Designing a minibinder against a Bacillota alpha/beta hydrolase

The surface we are covering is a beta strand and its neighboring helices, rich in aliphatic and aromatic side chains. It belongs to an alpha/beta hydrolase from Bacillota, and our sequence may be just one domain of that protein.

Here is the target: MKTTKFYLAKIPVIIWSVESDKVFIYVHGKMSNKESAKLFASIAQSRGYQTISFDLPEHGERKDENYRCNVFNGVFDLRQISAYALANWKTVSLYACSLGAYFSLQAYKDCINCRYGISYQKYV

And here is the starting binder, 67 residues long: MITIEEAREKIKKNENSIVLIPLDKSSPLFPEFDPKKPSYLYVYDIETNTVSEYKGEEEIKKYFKSQ

Backbone model:
């Protein structure tokens, strides 16, 4: 499966799968990292989606940072990833686990009125 | 149907929770890779600003099959 690795500011990122106009944001849970998205990404690819995953604060490549994994920092990082996804894909969906799920609901409760915005595409 | 605030409080107490935010109702995914399988699925509907809660494997499977 094709992967592209880069940093969005200080956030380590993986984009999974071949190019598509549809993406899932994958948000990992406690004691995990951006690489844990691999199996999800393969399933998503079979349905025509790319996947973007990233390391939450204190996880993966970020264990030596002074940037704590609290709700403020987790939500801030997720909003950065969401803004990137909205700028690069027509359709953005999210799949989040455990700790990532908690951050995602907090981040998305502001999306109707937030600067990052969430665009909808109706496909049915 | 529950509010986002109610869902956040439930996630704090409920281990093994998944949040799905689909752009359409045909979202195709069932997370078959996780050997522990999620115990709770929360689906956020941005049109109504509400969360649907699915408890346990059978309800979660029904959700994905109905999509």

At the outset, the binder's first strand pairs with the target's, with binder Ser17, Val19 and Ile21 making backbone hydrogen bonds to target Ser98, Ala96 and Leu94. The binder's first helix lies against target Ala101, Tyr102, Leu105 and Gln106, while its second reaches target Leu39 and Phe40.

None of these binders has been made or assayed, so every structure and outcome is computed. Each step changes the best design so far, which I call the parent.

1. From what the model says, V19P+I21M likely diminishes binding severely. No reliable pose emerges. In the parent, both positions hydrogen-bond to the target strand, and binder Val19 also rests against target Ala101 and Leu105. Proline has no backbone NH and fits poorly within a sheet, so I suspect it disrupts the pairing, although this step alone cannot separate the changes.

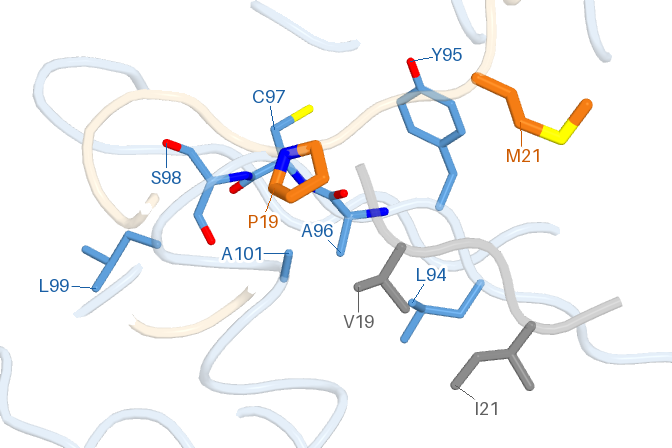
V19P+I21M laid onto the parent's pose near target Leu94, Ala96 and Ala101, with old side chains gray, new ones orange and target residues blue. Dashes in these pictures mark polar contacts in a single prediction; only those that persist from model to model count as bonds in the text.

2. P28L neither helps nor hurts predicted binding, and we keep the parent. Pro28, in a binder loop, only grazes target Arg47 and Tyr49, and leucine only grazes Arg47. Neither side chain seems engaged enough to matter.

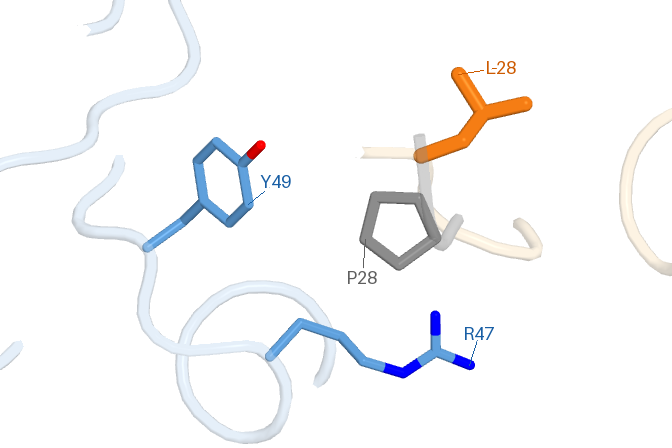
P28L beside target Arg47 and Tyr49.

3. Taken alone, the I21M variant is predicted to bind more tightly than the parent, and we carry it forward. Methionine keeps the backbone bond to target Leu94 and the packing against Leu94 and Tyr108, and adds Leu105. That longer, flexible reach may explain the gain, though elsewhere hydrogen bonds form and binder Phe33 leaves target Leu39 and Phe40. This also points to the proline as the trouble in step 1.

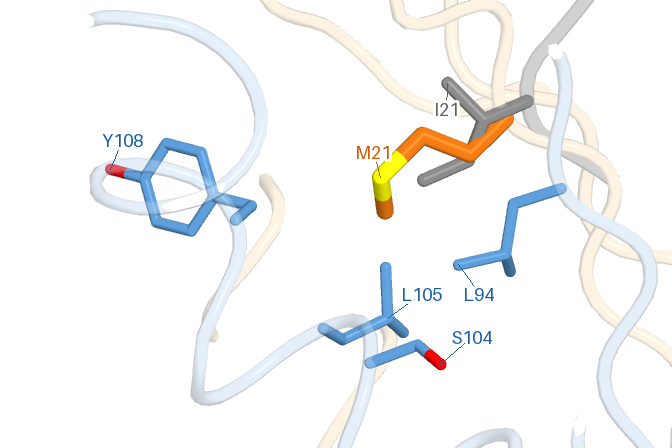
I21M among target Leu94, Ser104, Leu105 and Tyr108.

4. According to the model, P22E likely weakens binding sharply, so it is dropped. Pro22, on the binder's pairing strand, makes only glancing contact with target Val92 and Ser93, yet the glutamate variant has no dependable pose. Those contacts don't explain the loss. Perhaps proline holds the backbone in a useful shape.

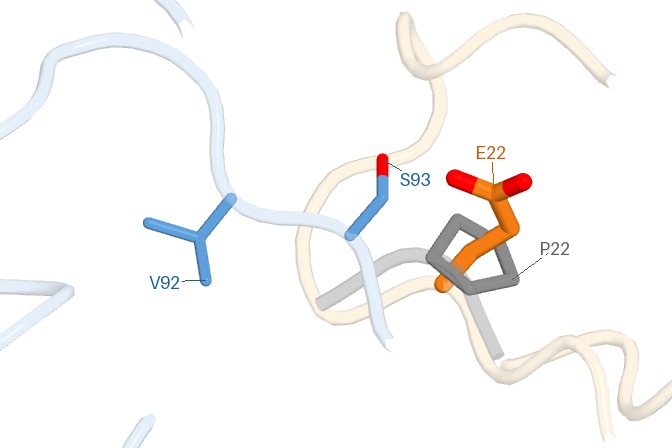
P22E next to target Val92 and Ser93.

5. Next we evaluate I4L, which hurts predicted binding and is set aside. In the binder's first helix, Ile4 lies against target Leu105 and Tyr108, whereas leucine holds only Tyr108. The side chains are equal in size, so moving the branch point apparently costs the fit against Leu105.

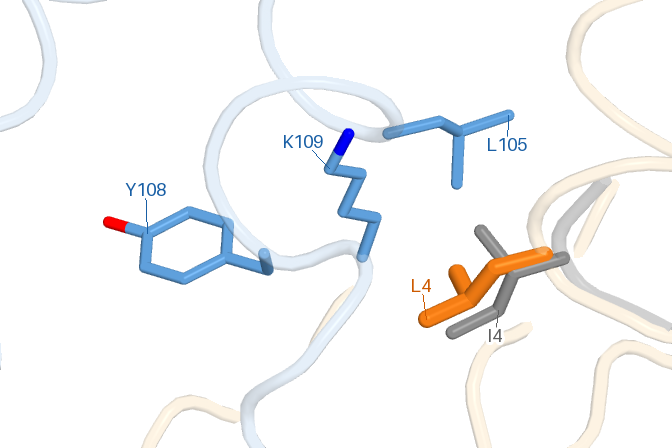
I4L with target Leu105, Tyr108 and Lys109.

6. The I11K variant is expected to bind far less tightly than the parent, which stays. Ile11, farther along that binder helix, nestles against target Ala101, Tyr102 and Leu105. With lysine there is no trustworthy pose. The likely reason is the cost of taking a charged group out of water and putting it against a hydrophobic patch.

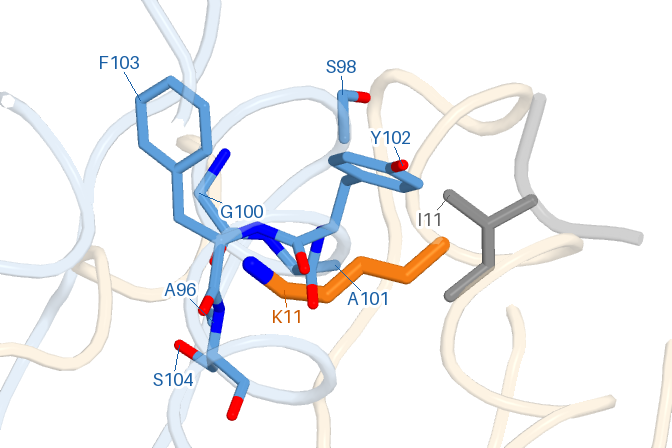
I11K laid onto the parent's pose near target Ala101 and Tyr102.

7. The model says I18M+M21I likely diminishes binding greatly, and both changes are discarded. On the binder strand, Met18 touches target Tyr95 and Cys97 just as isoleucine does. Ile21 gives up target Leu105, and binder Glu32 loses its salt bridge to target Arg47. These differences hardly explain so large a drop. Undoing step 3 may contribute, as may losing a strand-favoring branched residue at 18.

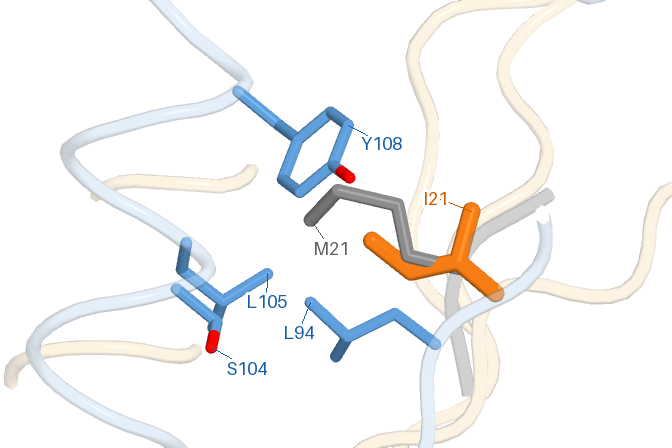
The M21I change among target Leu94, Ser104, Leu105 and Tyr108.

8. We evaluate M21D+K25N, which hurts binding in the prediction, so the parent stands. Binder Asp21 loses target Leu105 but gains a hydrogen bond to Tyr108 and a salt bridge to Arg115. In the binder loop, Asn25 lacks the backbone bond that Lys25 makes to target Tyr116. The pose shifts, and the first helix loses contacts with target Tyr102, Leu105 and Gln106. The new polar bonds seem not to repay these losses, though we cannot blame either change alone.

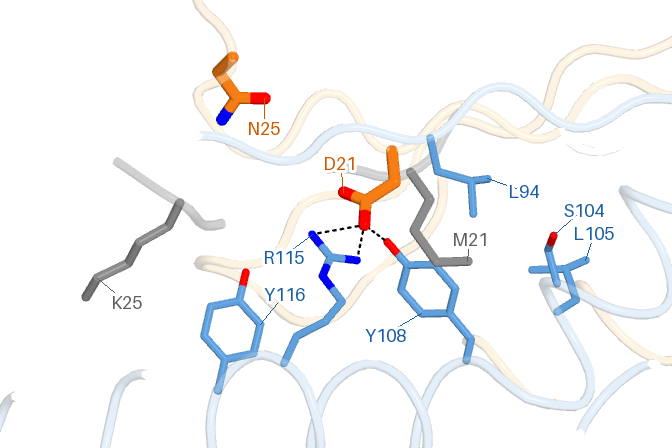
M21D+K25N with target Leu94, Leu105, Tyr108, Arg115 and Tyr116.

9. On its own, D24T is predicted to tighten binding, and this variant becomes the parent. Asp24, in the loop after the binder strand, merely brushes the target around Lys90, Val92 and Arg115. Threonine settles against target Thr91 and Val92, with a backbone-to-backbone hydrogen bond to Val92 and a side-chain bond to that same backbone. A small, branched residue with a hydroxyl seems well suited to extending the strand pairing.

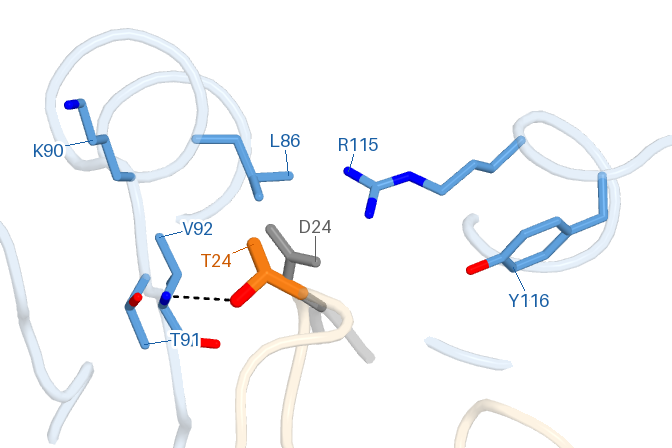
D24T beside target Lys90, Thr91, Val92 and Arg115.

10. Going by the model, A7F likely causes a large loss of binding, and we leave it behind. Ala7, in the binder's first helix, is in faint contact with target Leu105, and the phenylalanine variant finds no reliable pose. The ring may be too big for the gap, or it may disturb the binder's own fold.

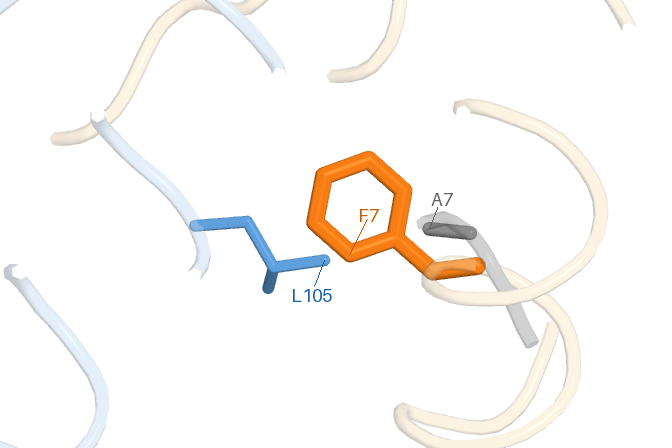
A7F facing target Leu105.

11. Now we evaluate M21I+P35Y, which helps predicted binding, and both changes go forward. Binder Ile21 keeps target Leu94, Ser104 and Tyr108 but loses Leu105. In the binder's second helix, Pro35 touches only target Leu39, while tyrosine spreads across Leu39, Phe40, Ile43 and Tyr95. Nearby, binder Phe30 gains target Arg47 and Tyr49. Covering that hydrophobic patch with a ring is a plausible source of the gain, but tyrosine is never tried alone.

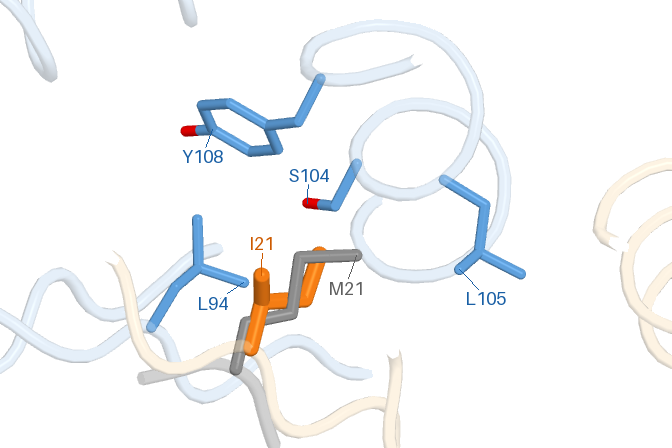
The M21I change with target Leu94, Ser104, Leu105 and Tyr108.

12. Taken alone, the I4V variant is expected to bind about as tightly as the parent, which we retain. Binder Ile4 now touches target Leu105 and Lys109, and the shorter valine keeps Leu105. Set beside step 5, this suggests that a beta-branched side chain against Leu105 matters more than length.

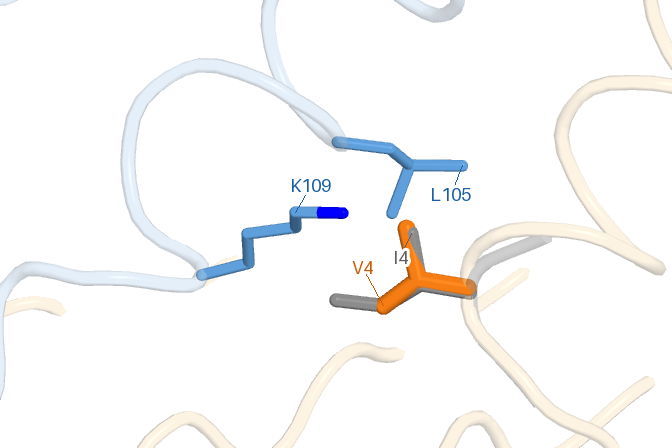
I4V near target Leu105 and Lys109.

13. From what the model says, L29F likely enhances binding, giving us a new parent. By this point, Leu29 in the binder loop has no persistent contact with the target. Phenylalanine reaches target Phe24 and Ser93, and binder Leu20 also picks up target Tyr95. The larger ring probably fills space over the target's sheet that leucine leaves open.

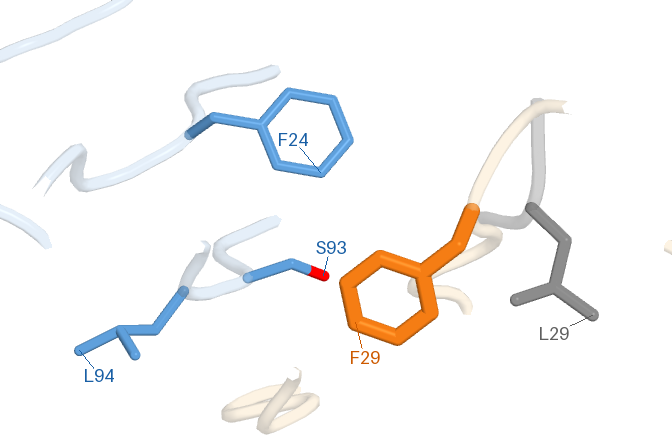
L29F with target Phe24, Ser93 and Leu94.

14. We evaluate I46Y, which hurts computed binding and is not kept. Ile46, in a later binder loop, leans on target Tyr108, but tyrosine lies against Arg115 and Tyr116 instead. Binder Tyr44 also loses target Leu105, and binder Glu5 loses its salt bridge to target Lys109. The ring seems to trade a better fit for a poorer one.

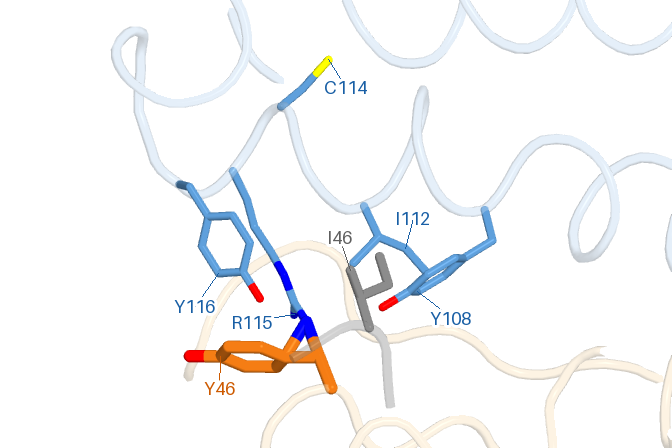
I46Y near target Tyr108, Arg115 and Tyr116.

15. By itself, E5L may well leave predicted binding about where it is, so the parent stays. Glu5, in the binder's first helix, forms that salt bridge with target Lys109, and leucine makes no lasting contact. The bridge appears to be worth little, perhaps because water competes for both charges.

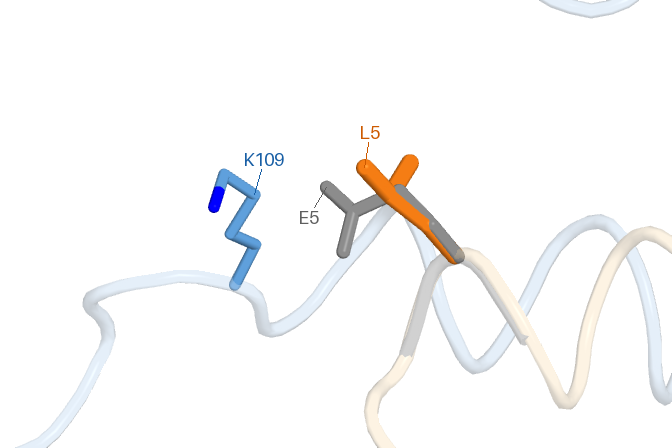
E5L beside target Lys109.

16. The model says P31D likely has no real effect on binding, and we do not adopt it. Pro31, in the binder's second helix, skims target Arg47, while aspartate forms a salt bridge with it. This mirrors the previous step: a charge pair can come or go with little apparent consequence.

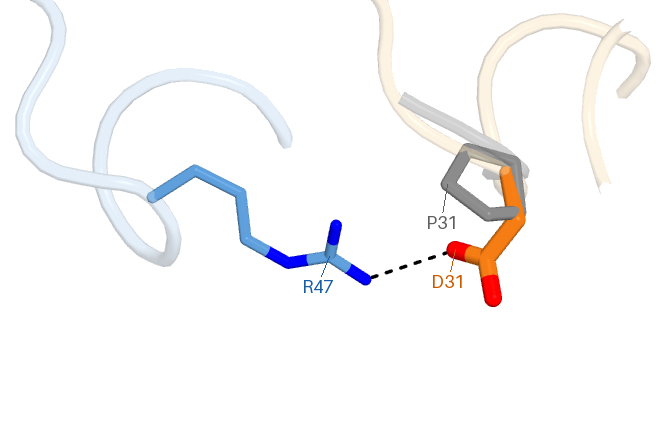
P31D beside target Arg47.

17. We evaluate L23I+F33N, which badly hurts predicted binding, and neither change is kept. In the binder loop, Ile23 preserves leucine's contacts with target Val92 and Tyr108 and adds Leu86. In the second helix, binder Phe33 lies among target Phe24, Phe40, Ile43 and Tyr95, and its backbone hydrogen-bonds to Tyr95. Asparagine keeps none of this. Losing the ring is the likelier cause, though the changes are not separated, and new polar contacts elsewhere do not compensate.

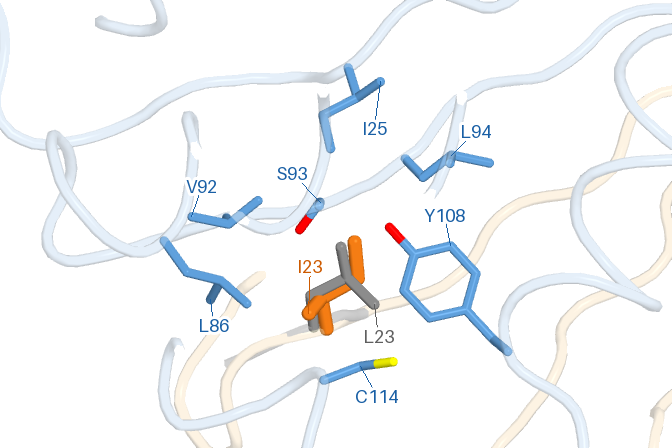
The L23I change among target Leu86, Val92, Leu94 and Tyr108.

18. Taken alone, the F29H variant is predicted to bind less tightly than the parent, so phenylalanine stays. Binder Phe29 rests on target Phe24 and Ser93, whereas histidine leaves both and just grazes Tyr49. Together with step 13, this suggests that the site prefers a ring that is both large and nonpolar.

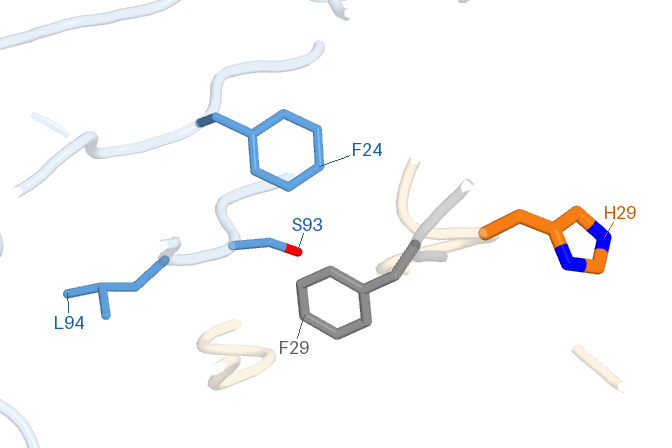
F29H with target Phe24, Ser93 and Leu94.

The best design overall is the one from step 13: MITIEEAREKIKKNENSIVLIPLTKSSPFFPEFDYKKPSYLYVYDIETNTVSEYKGEEEIKKYFKSQ

It differs from the start by D24T+L29F+P35Y, with position 21 back at isoleucine. Its interface is modelled with confidence, and it is predicted to bind far better than the starting design.

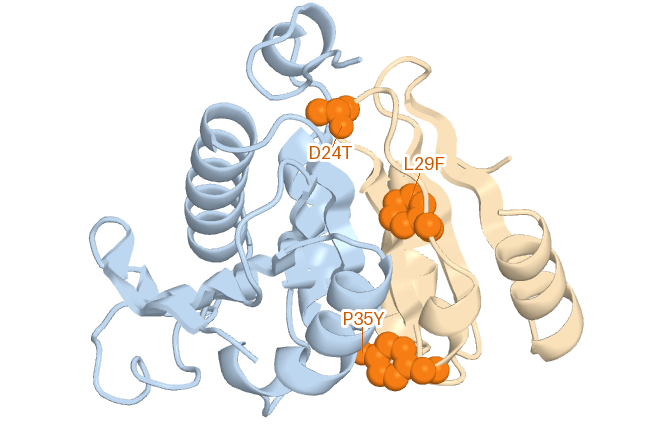
The whole final complex, with the target pale blue, the binder pale orange and side chains that differ from the start as orange spheres.

So what does this target want? The predictions favor a binder strand paired along target Val92 to Ser98, through binder Ser17, Val19, Ile21 and Leu23, and extended by Thr24. Position 21 suits a hydrophobic side chain, methionine or isoleucine, against target Leu94 and Tyr108.

Against the target helix bearing Ala101, Tyr102, Leu105 and Tyr108, they favor compact nonpolar residues: isoleucine or valine at binder position 4, alanine at 7, and isoleucine at 11 and 46. Over target Phe24, Leu39, Phe40, Ile43 and Tyr95, they favor aromatic rings. Binder Phe29 has the most direct support, while the case for Phe33 and Tyr35 rests on paired changes.

The predictions argue against proline at binder position 19, glutamate in place of Pro22, lysine at 11, leucine at 4, histidine at 29 and bulky rings at 7 or 46. Paired changes also urge caution with methionine at 18 and aspartate at 21. The salt bridges tried with target Lys109 and Arg47 make little computed difference, so the priorities are backbone pairing and well-fitted hydrophobic contact.